Mutant notebook: an 84-residue minibinder against an archaeal HEPN domain-containing protein

Target, a HEPN domain-containing protein from unclassified Candidatus Altiarchaeales (possibly one domain of it): MADSRDDIDINLIKAFEQRSRADLHSANSLLKSGDYADAAYHAQQCAEKIVKCILILNNQFERTHLTSGIFEECISLLDDKNEWKNKLNDAVEEVRRLEKHWILPRYPEPYNEDVWNPIEEYTKKDAEEAIEKAKFVLDTLTGFMKEVHGIEF
Starting binder, the first parent sequence: QRRSPLQEMGYAALREELGDELSEEEIERLSRGAAALLERQGNGVDVVRAFKSDDFTMDDLKEWVRENRDEIEEAAEEVEERER

This is the structural model for those sequences.
């Protein structure tokens, strides 16, 4: 019989990783179809969800969309001699850089006589860079969880 | 409740800079002031566009929050007056 708490945390981590990969897949499809704002949004969602796996492991899960601060806090607690610490700090910066893609692409907004229109503002380069960052974050965090915590995805 | 892009930007910066000092309700209130002030000072869309391009970064926005805390408070009070 499975022990309930640790098994639930692992199952939730695996579910978030599956959702994270689905967001990356969606981002790539949207890039191909020229939907660059939507692609950037899903790249951010990929990163947010894989970071939440780390938060679950550290018993610090929060329902927030801007996770870089909590993620950095989790990473700061690692032993300075941990070989992953530098790569994880790089991932923190990439997550921070992606956070604008939760804020900016979802809605148009009037500002006096102007309109912020994400469809017109987002470029292929924006989407490509966002996807590259999201893939780095996903690969880094899944690699860390596999090697250090023994979690098989 | 949906926040505009400028309000989300302000909320994020306020939470990072003042989250240890302020409640979530206070951050929410100030985020509306920050949005109004950014729109007034920076011509709304131009600020959002600069944020997308990293010409105006989160670090810049956090510094702006620190430097303009009183003005953000005043703007938040003005927003509340209009909503009554």
């Amino acid at each position: 019989m499975a022990d309930s708490r640790d098994d639930i945390d692992i199952n939730l981590i695996k579910a978030f990783e599956q959702r994270s990969r689905a967001d990356l897949h969606s981002a790539n499809s949207l890039l191909k179809s020229g939907d660059y704002a939507d692609a950037a949004y899903h790249a951010q969602q990929c990163a947010e969800k894989i970071v939440k796996c780390i938060l679950i492991l550290n018993n610090q899960f929060e329902r927030t969309h801007l996770t870089s601060g909590i993620f950095e806090e989790c990473i700061s607690l690692l032993d300075d001699k941990n070989e992953w610490k530098n790569k994880l700090n790089d991932a923190v910066e990439e997550v921070r850089r992606l956070e604008k893609h939760w804020i900016l692409p979802r809605y148009p907004e009037p500002y006096n006589e102007d309109v912020w229109n994400p469809i017109e503002e987002y470029t292929k380069k924006d989407a490509e860079e966002a996807i590259e960052k999201a893939k780095f974050v996903l690969d880094t965090l899944t690699g860390f969880m596999k090697e250090v915590h023994g979690i098989e995805f | 409740q949906r926040r505009s892009p400028l309000q989300e930007m302000g909320y994020a910066a306020l939470r990072e800079e003042l989250g240890d000092e302020l409640s979530e309700e206070e951050i929410e209130r100030l985020s509306r002031g920050a949005a109004a002030l950014l729109e007034r000072q920076g011509n709304g869309v131009d600020v959002v566009r600069a944020f997308k391009s990293d010409d105006f970064t989160m670090d810049d926005l956090k510094e702006w929050v620190r430097e303009n805390r009183d003005e953000i408070e005043e703007a938040a009070e003005e927003v509340e007056e209009r909503e009554r």

The site on the target combines helix residues (R97, K100, W102, I103, L104, E121, D126), a strand region (E109, Y111, D114, V115, W116) and loops (T64, L66, R106, Y107, P108, N112, Y122). It offers greasy and aromatic surface with charges of both signs around it. The binder meets it with its N-terminal loop and helix 1, with E39 on helix 2, and with helix 3 and the loop after it. Nothing here was measured: the structures are computed, and every effect on binding is a model's prediction.

The first mutant is R2H/G44Y. In the parent sequence, R2, in the N-terminal loop, lies against target Y107 and forms a salt bridge with target E109. G44, at the start of helix 3, only grazes target Y111. The mutant is a poorer predicted binder, so the parent sequence stays. H2 loses both of its target contacts, while Y44 reaches E109 and Y111. Binder L6 loses its contacts with Y111, including a backbone hydrogen bond. The new bulk at 44 may disturb that neighboring contact, but two replacements were made together and neither can be blamed alone.

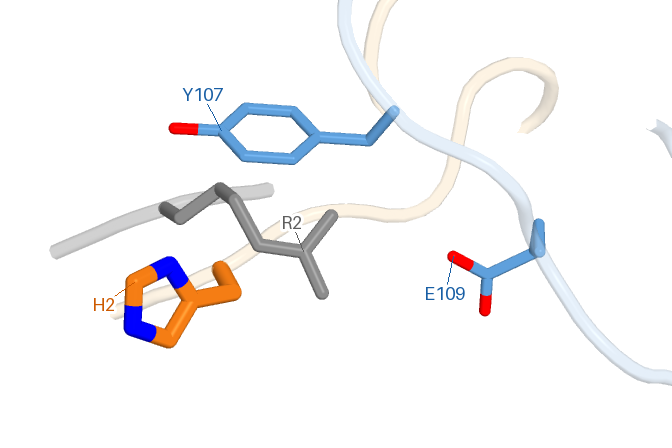
Close-up of R2H with target residues Y107 and E109; the old side chain is gray, the new one orange and the target blue. Only one of the repeated predictions is pictured each time, with dashes for its possible hydrogen bonds; the text goes by what most predictions agree on, which may be fewer bonds.

E39K changes a helix 2 residue that rests against target Y111. Predicted binding is weaker, and E39 is retained. K39 still touches Y111, so the listed contacts do not explain the loss; the reversal of charge is the obvious difference, though its role is unproven.

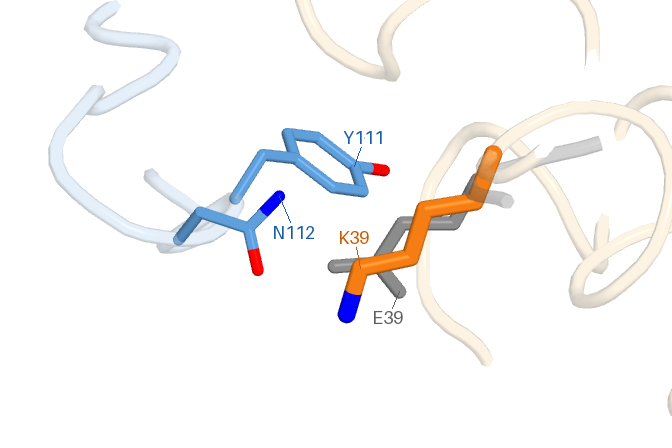
Close-up of E39K, with target residues Y111 and N112.

M9D/E16D alters two helix 1 positions. M9 sits against target I103, and E16 lies near target E99, a like charge. The pair is predicted to impair binding severely, and the parent sequence is kept. D9 hardly meets I103, and binder F51 loses its contacts with K100 and L104. A short, charged side chain is a poor match for greasy I103, which probably contributes, but the pair does not separate M9D from E16D.

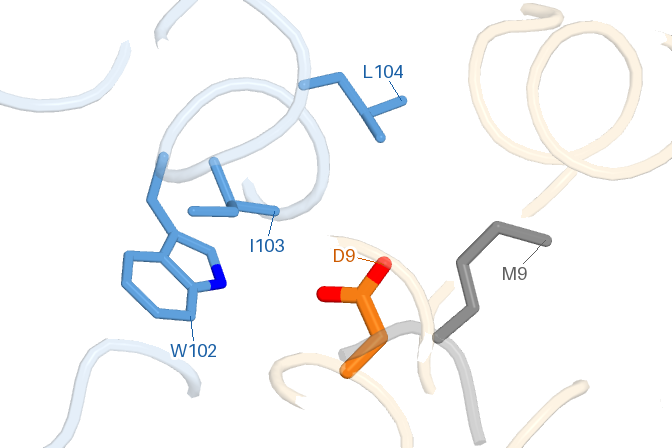
Close-up of M9D, with target residues W102, I103 and L104.

G44D returns to the glycine that just brushes target Y111. This mutant is a much poorer predicted binder and is set aside. D44 finds no lasting target contact, and the contacts of binder L6, E39 and V45 with the strand region are thinned. Glycine has no side chain, so a likely reading is that even a modest charged one is unwelcome here.

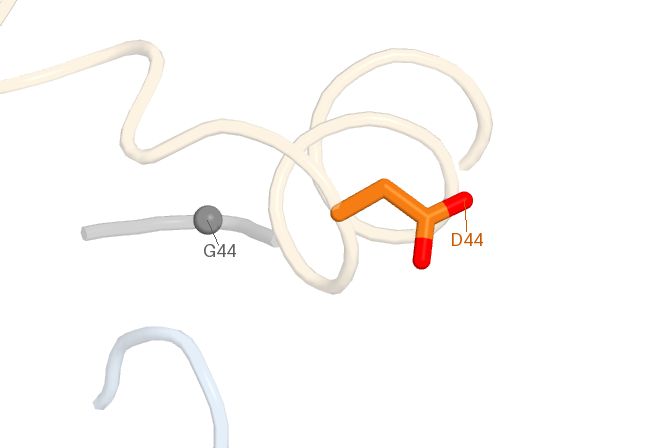
Close-up of G44D, with the old binder laid onto the new model and no target residue close enough to be drawn.

G44Y tests the tyrosine from the first mutant on its own. Predicted binding is weaker again, and G44 stays. Y44 does gain contact with target Y111, but binder L6 loses its contacts with that same residue, and S4 leaves E109. The aromatic ring seems to win its contact at its neighbors' expense. This also shows that G44Y needs no help from R2H to do harm in the model.

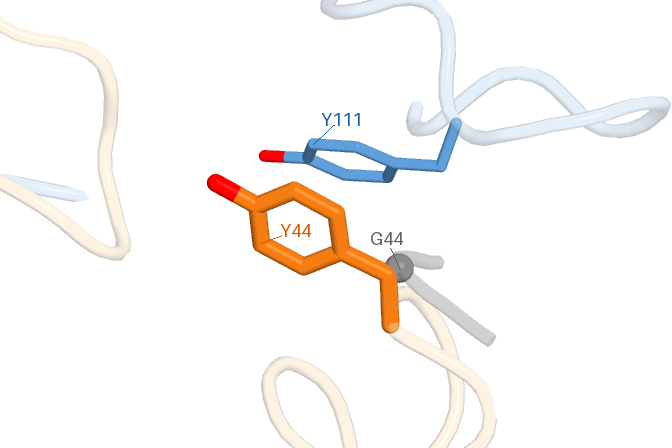
Close-up of G44Y, with target residue Y111.

E39T puts a smaller, uncharged side chain where E39 meets target Y111. Predicted binding is essentially unchanged, and the parent sequence is not replaced. T39 keeps the contact with Y111, while binder R15 loses a hydrogen bond to target T64. The negative charge at 39 therefore appears dispensable.

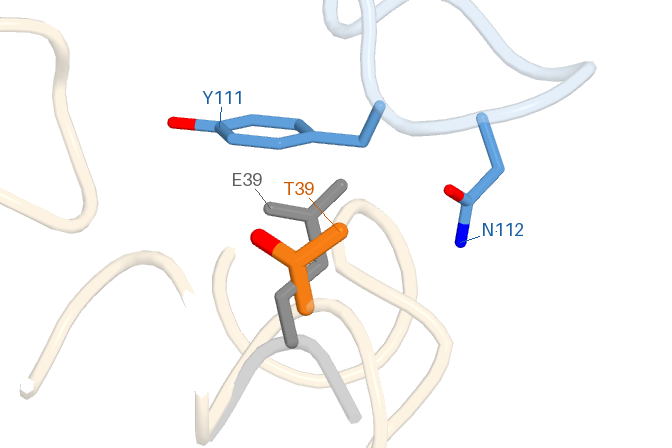
Close-up of E39T, with target residues Y111 and N112.

E8R reverses the charge of a helix 1 residue that touches target W102 and I103. The mutant is a poorer predicted binder, and E8 remains. R8 keeps I103, loses W102 and comes near target R106. Two positive charges repel, which probably outweighs the small contacts gained elsewhere.

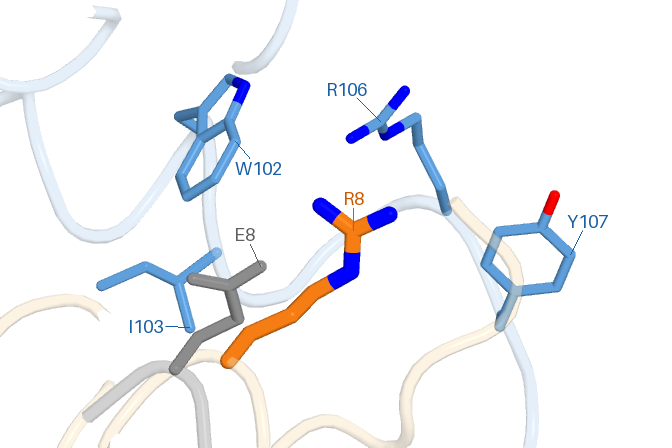
Close-up of E8R, with target residues W102, I103, R106 and Y107.

R15H replaces a helix 1 arginine that hydrogen-bonds to target T64. No real change in predicted binding follows, so R15 is kept. H15 has no lasting contact with the target. The hydrogen bond to T64 thus looks like an accessory at the edge of the interface rather than a support.

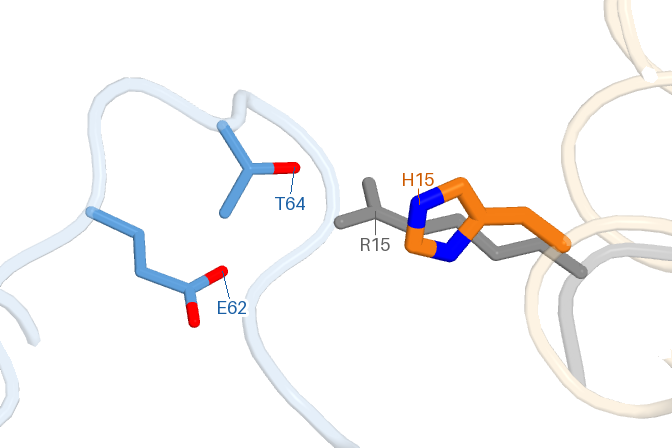
Close-up of R15H, with target residues E62 and T64.

E39L places a greasy side chain at the helix 2 position facing target Y111. The result is level with the parent sequence, which is not replaced. L39 touches Y111 just as E39 did. More greasy character here apparently adds nothing the model values.

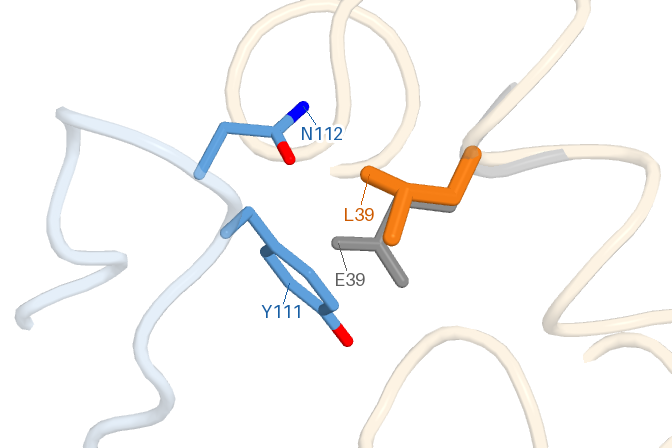
Close-up of E39L, with target residues Y111 and N112.

R2Y/G44W changes both the loop arginine, which holds target Y107 and E109, and the glycine beside target Y111. The double mutant is predicted to impair binding, and neither replacement is carried forward. Y2 keeps Y107 and hydrogen-bonds to E109 and to the backbone of P108; W44 meets Y111, D114 and W116. Yet binder V45 loses V115 and W116, and V48 loses Y111. The large ring at 44 may displace these valines, though the pair leaves the blame shared.

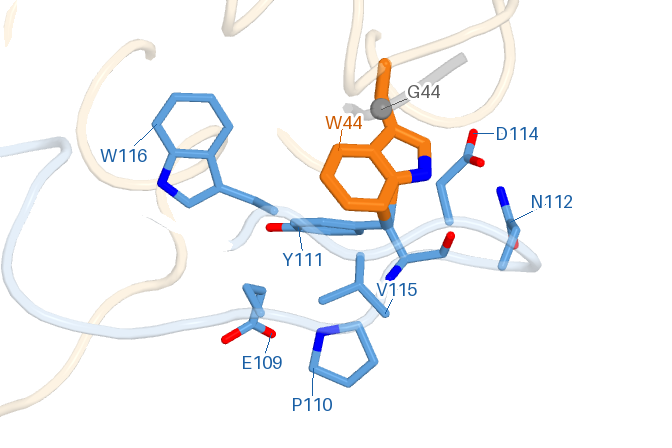
Close-up of G44W, with target residues E109, P110, Y111, N112, D114, V115 and W116.

E39N substitutes a neutral amide for the acid that rests on target Y111. Predicted binding is stronger, and this mutant becomes the parent sequence. N39 keeps Y111 and adds a hydrogen bond to target N112. That bond is the likely source of the gain, since threonine and leucine also kept Y111 but made no such bond. The contact between binder R15 and T64 disappears here too, without preventing the improvement.

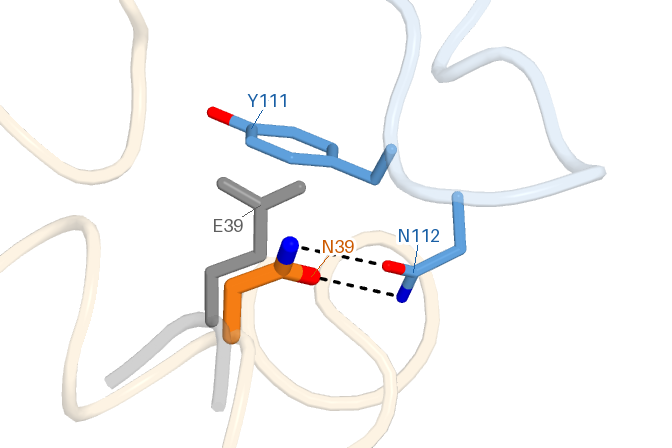
Close-up of E39N, with target residues Y111 and N112.

P5W, made on the N39 parent, replaces a proline at the start of helix 1 that sits against target E109. The mutant is a poorer predicted binder, and P5 stays. W5 reaches target K100, I103 and L104, and its backbone hydrogen-bonds to E109. Against that, S4 leaves E109, L6 loses its backbone hydrogen bond to Y111, and N39 no longer rests on Y111. The bulky ring probably gains its own contacts by unsettling established ones.

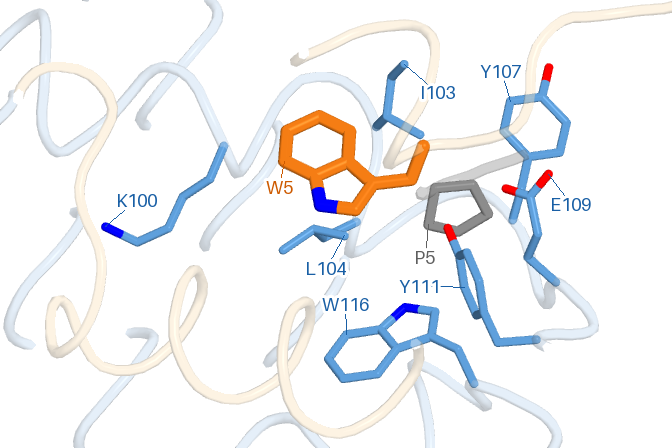
Close-up of P5W, with target residues K100, I103, L104, Y107, E109, Y111 and W116.

R2Y/L6Y combines the loop position facing target Y107 and E109 with a helix 1 leucine that touches target Y111 and hydrogen-bonds to it through its backbone. Predicted binding falls sharply, and the parent sequence is unchanged. Y2 still meets Y107 and E109, with a hydrogen bond to E109, and Y6 keeps both kinds of contact with Y111. The contacts do not account for so large a loss, and the two replacements cannot be separated.

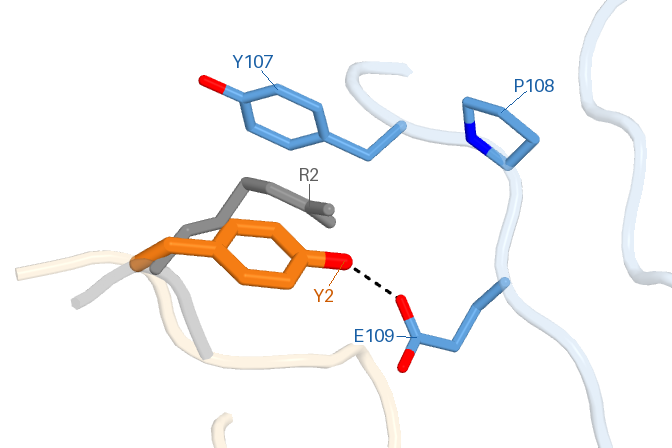
Close-up of R2Y, with target residues Y107, P108 and E109.

V48A/F51Y changes two helix 3 residues. V48 touches target L104, Y111 and W116; F51 lies against K100 and L104. The double mutant is a better predicted binder and becomes the new parent sequence. A48 keeps only W116, while Y51 holds K100 and L104 and adds I103. Tyrosine stays aromatic while gaining a polar group, which may suit a patch that mixes greasy residues with a lysine. Still, the credit belongs to the pair.

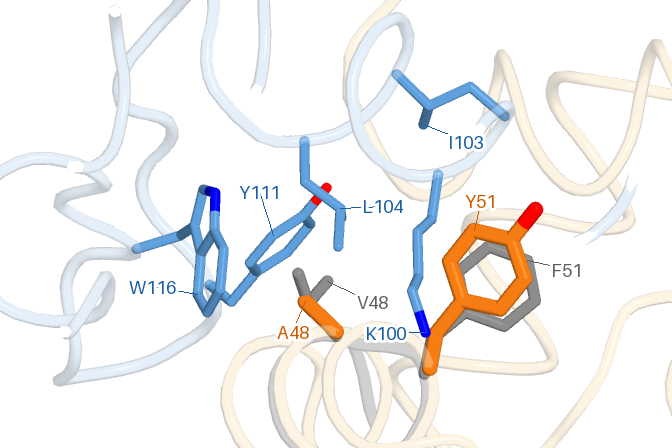
Close-up of F51Y and V48A, with target residues K100, I103, L104, Y111 and W116.

R2H/R69A, on this newer parent, alters R2 again along with R69, a helix 4 residue that does not touch the target. Predicted binding is about the same, so the parent sequence stands. H2 keeps target Y107 but loses the salt bridge with E109, and A69 makes no contact. The salt bridge may matter less than it looks, although R69A could be masking a small cost.

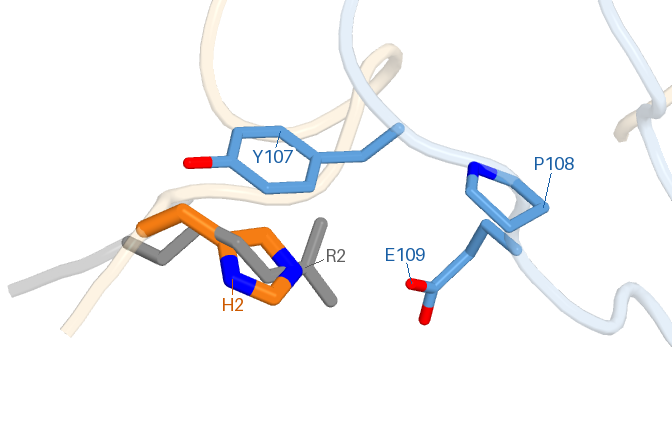
Close-up of R2H, with target residues Y107, P108 and E109.

K52I removes a helix 3 lysine with many roles: it touches target L104, W116, E121, Y122 and D126, pairs its charge with D126, and hydrogen-bonds to K100 through its backbone. The mutant is a much poorer predicted binder, and K52 is kept. I52 retains L104, W116 and Y122 but loses the salt bridge, the backbone hydrogen bond and the contacts with both acids. Isoleucine can satisfy the greasy neighbors, but it has no charge to offer E121 or D126.

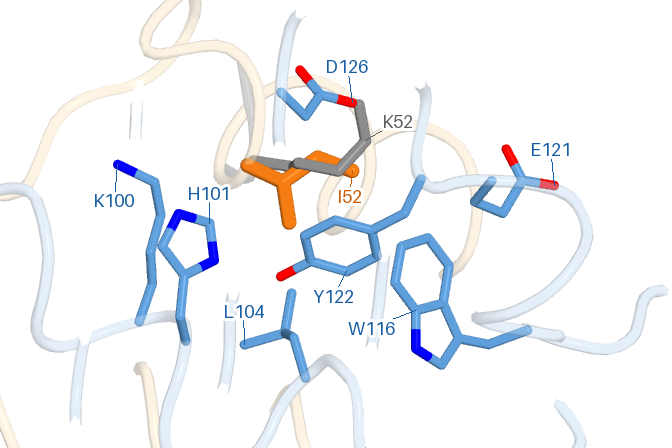
Close-up of K52I, with target residues K100, H101, L104, W116, E121, Y122 and D126.

The best design is therefore the parent sequence carrying E39N, V48A and F51Y, predicted to bind far better than the starting binder, with a confidently modelled interface: QRRSPLQEMGYAALREELGDELSEEEIERLSRGAAALLNRQGNGVDVARAYKSDDFTMDDLKEWVRENRDEIEEAAEEVEERER

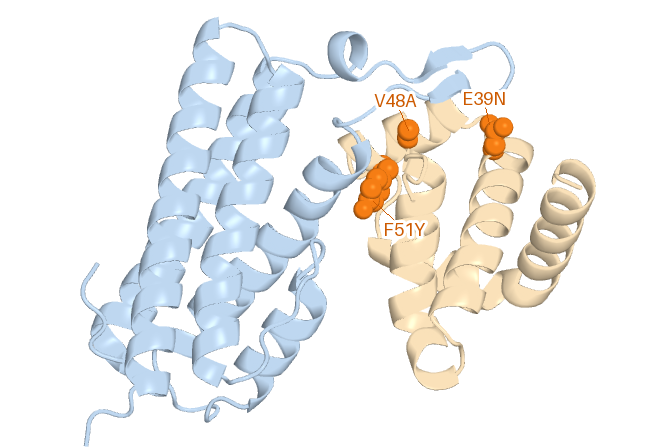
The whole final complex, with the target pale blue, the binder pale orange and the side chains that differ from the start shown as orange spheres.

The predictions favor a binder that covers the target's greasy and aromatic surface while answering the charges around it. At 52, a lysine facing E121 and D126 is the clearest need; a greasy substitute is heavily penalized. At 51, an aromatic side chain lies against K100, I103 and L104, and tyrosine is favored at least alongside alanine at 48. At 39, a small amide that can hydrogen-bond to N112 does best, threonine and leucine merely hold level with the original acid, and lysine is worse. At 8, an acid suits the neighborhood of R106 and an arginine does not.

Position 44 is best left as glycine: tyrosine alone and aspartate alone both hurt, and tryptophan did no better in a pair. Proline at 5 is favored over tryptophan. Greasy residues at 6 and 9 look worth keeping, though both were tested only in pairs. Arginine at 2 remains uncertain, since every change there came with another, and arginine at 15 seems replaceable. The broader caution is that a large side chain can add contacts of its own and still weaken predicted binding when its neighbors lose theirs.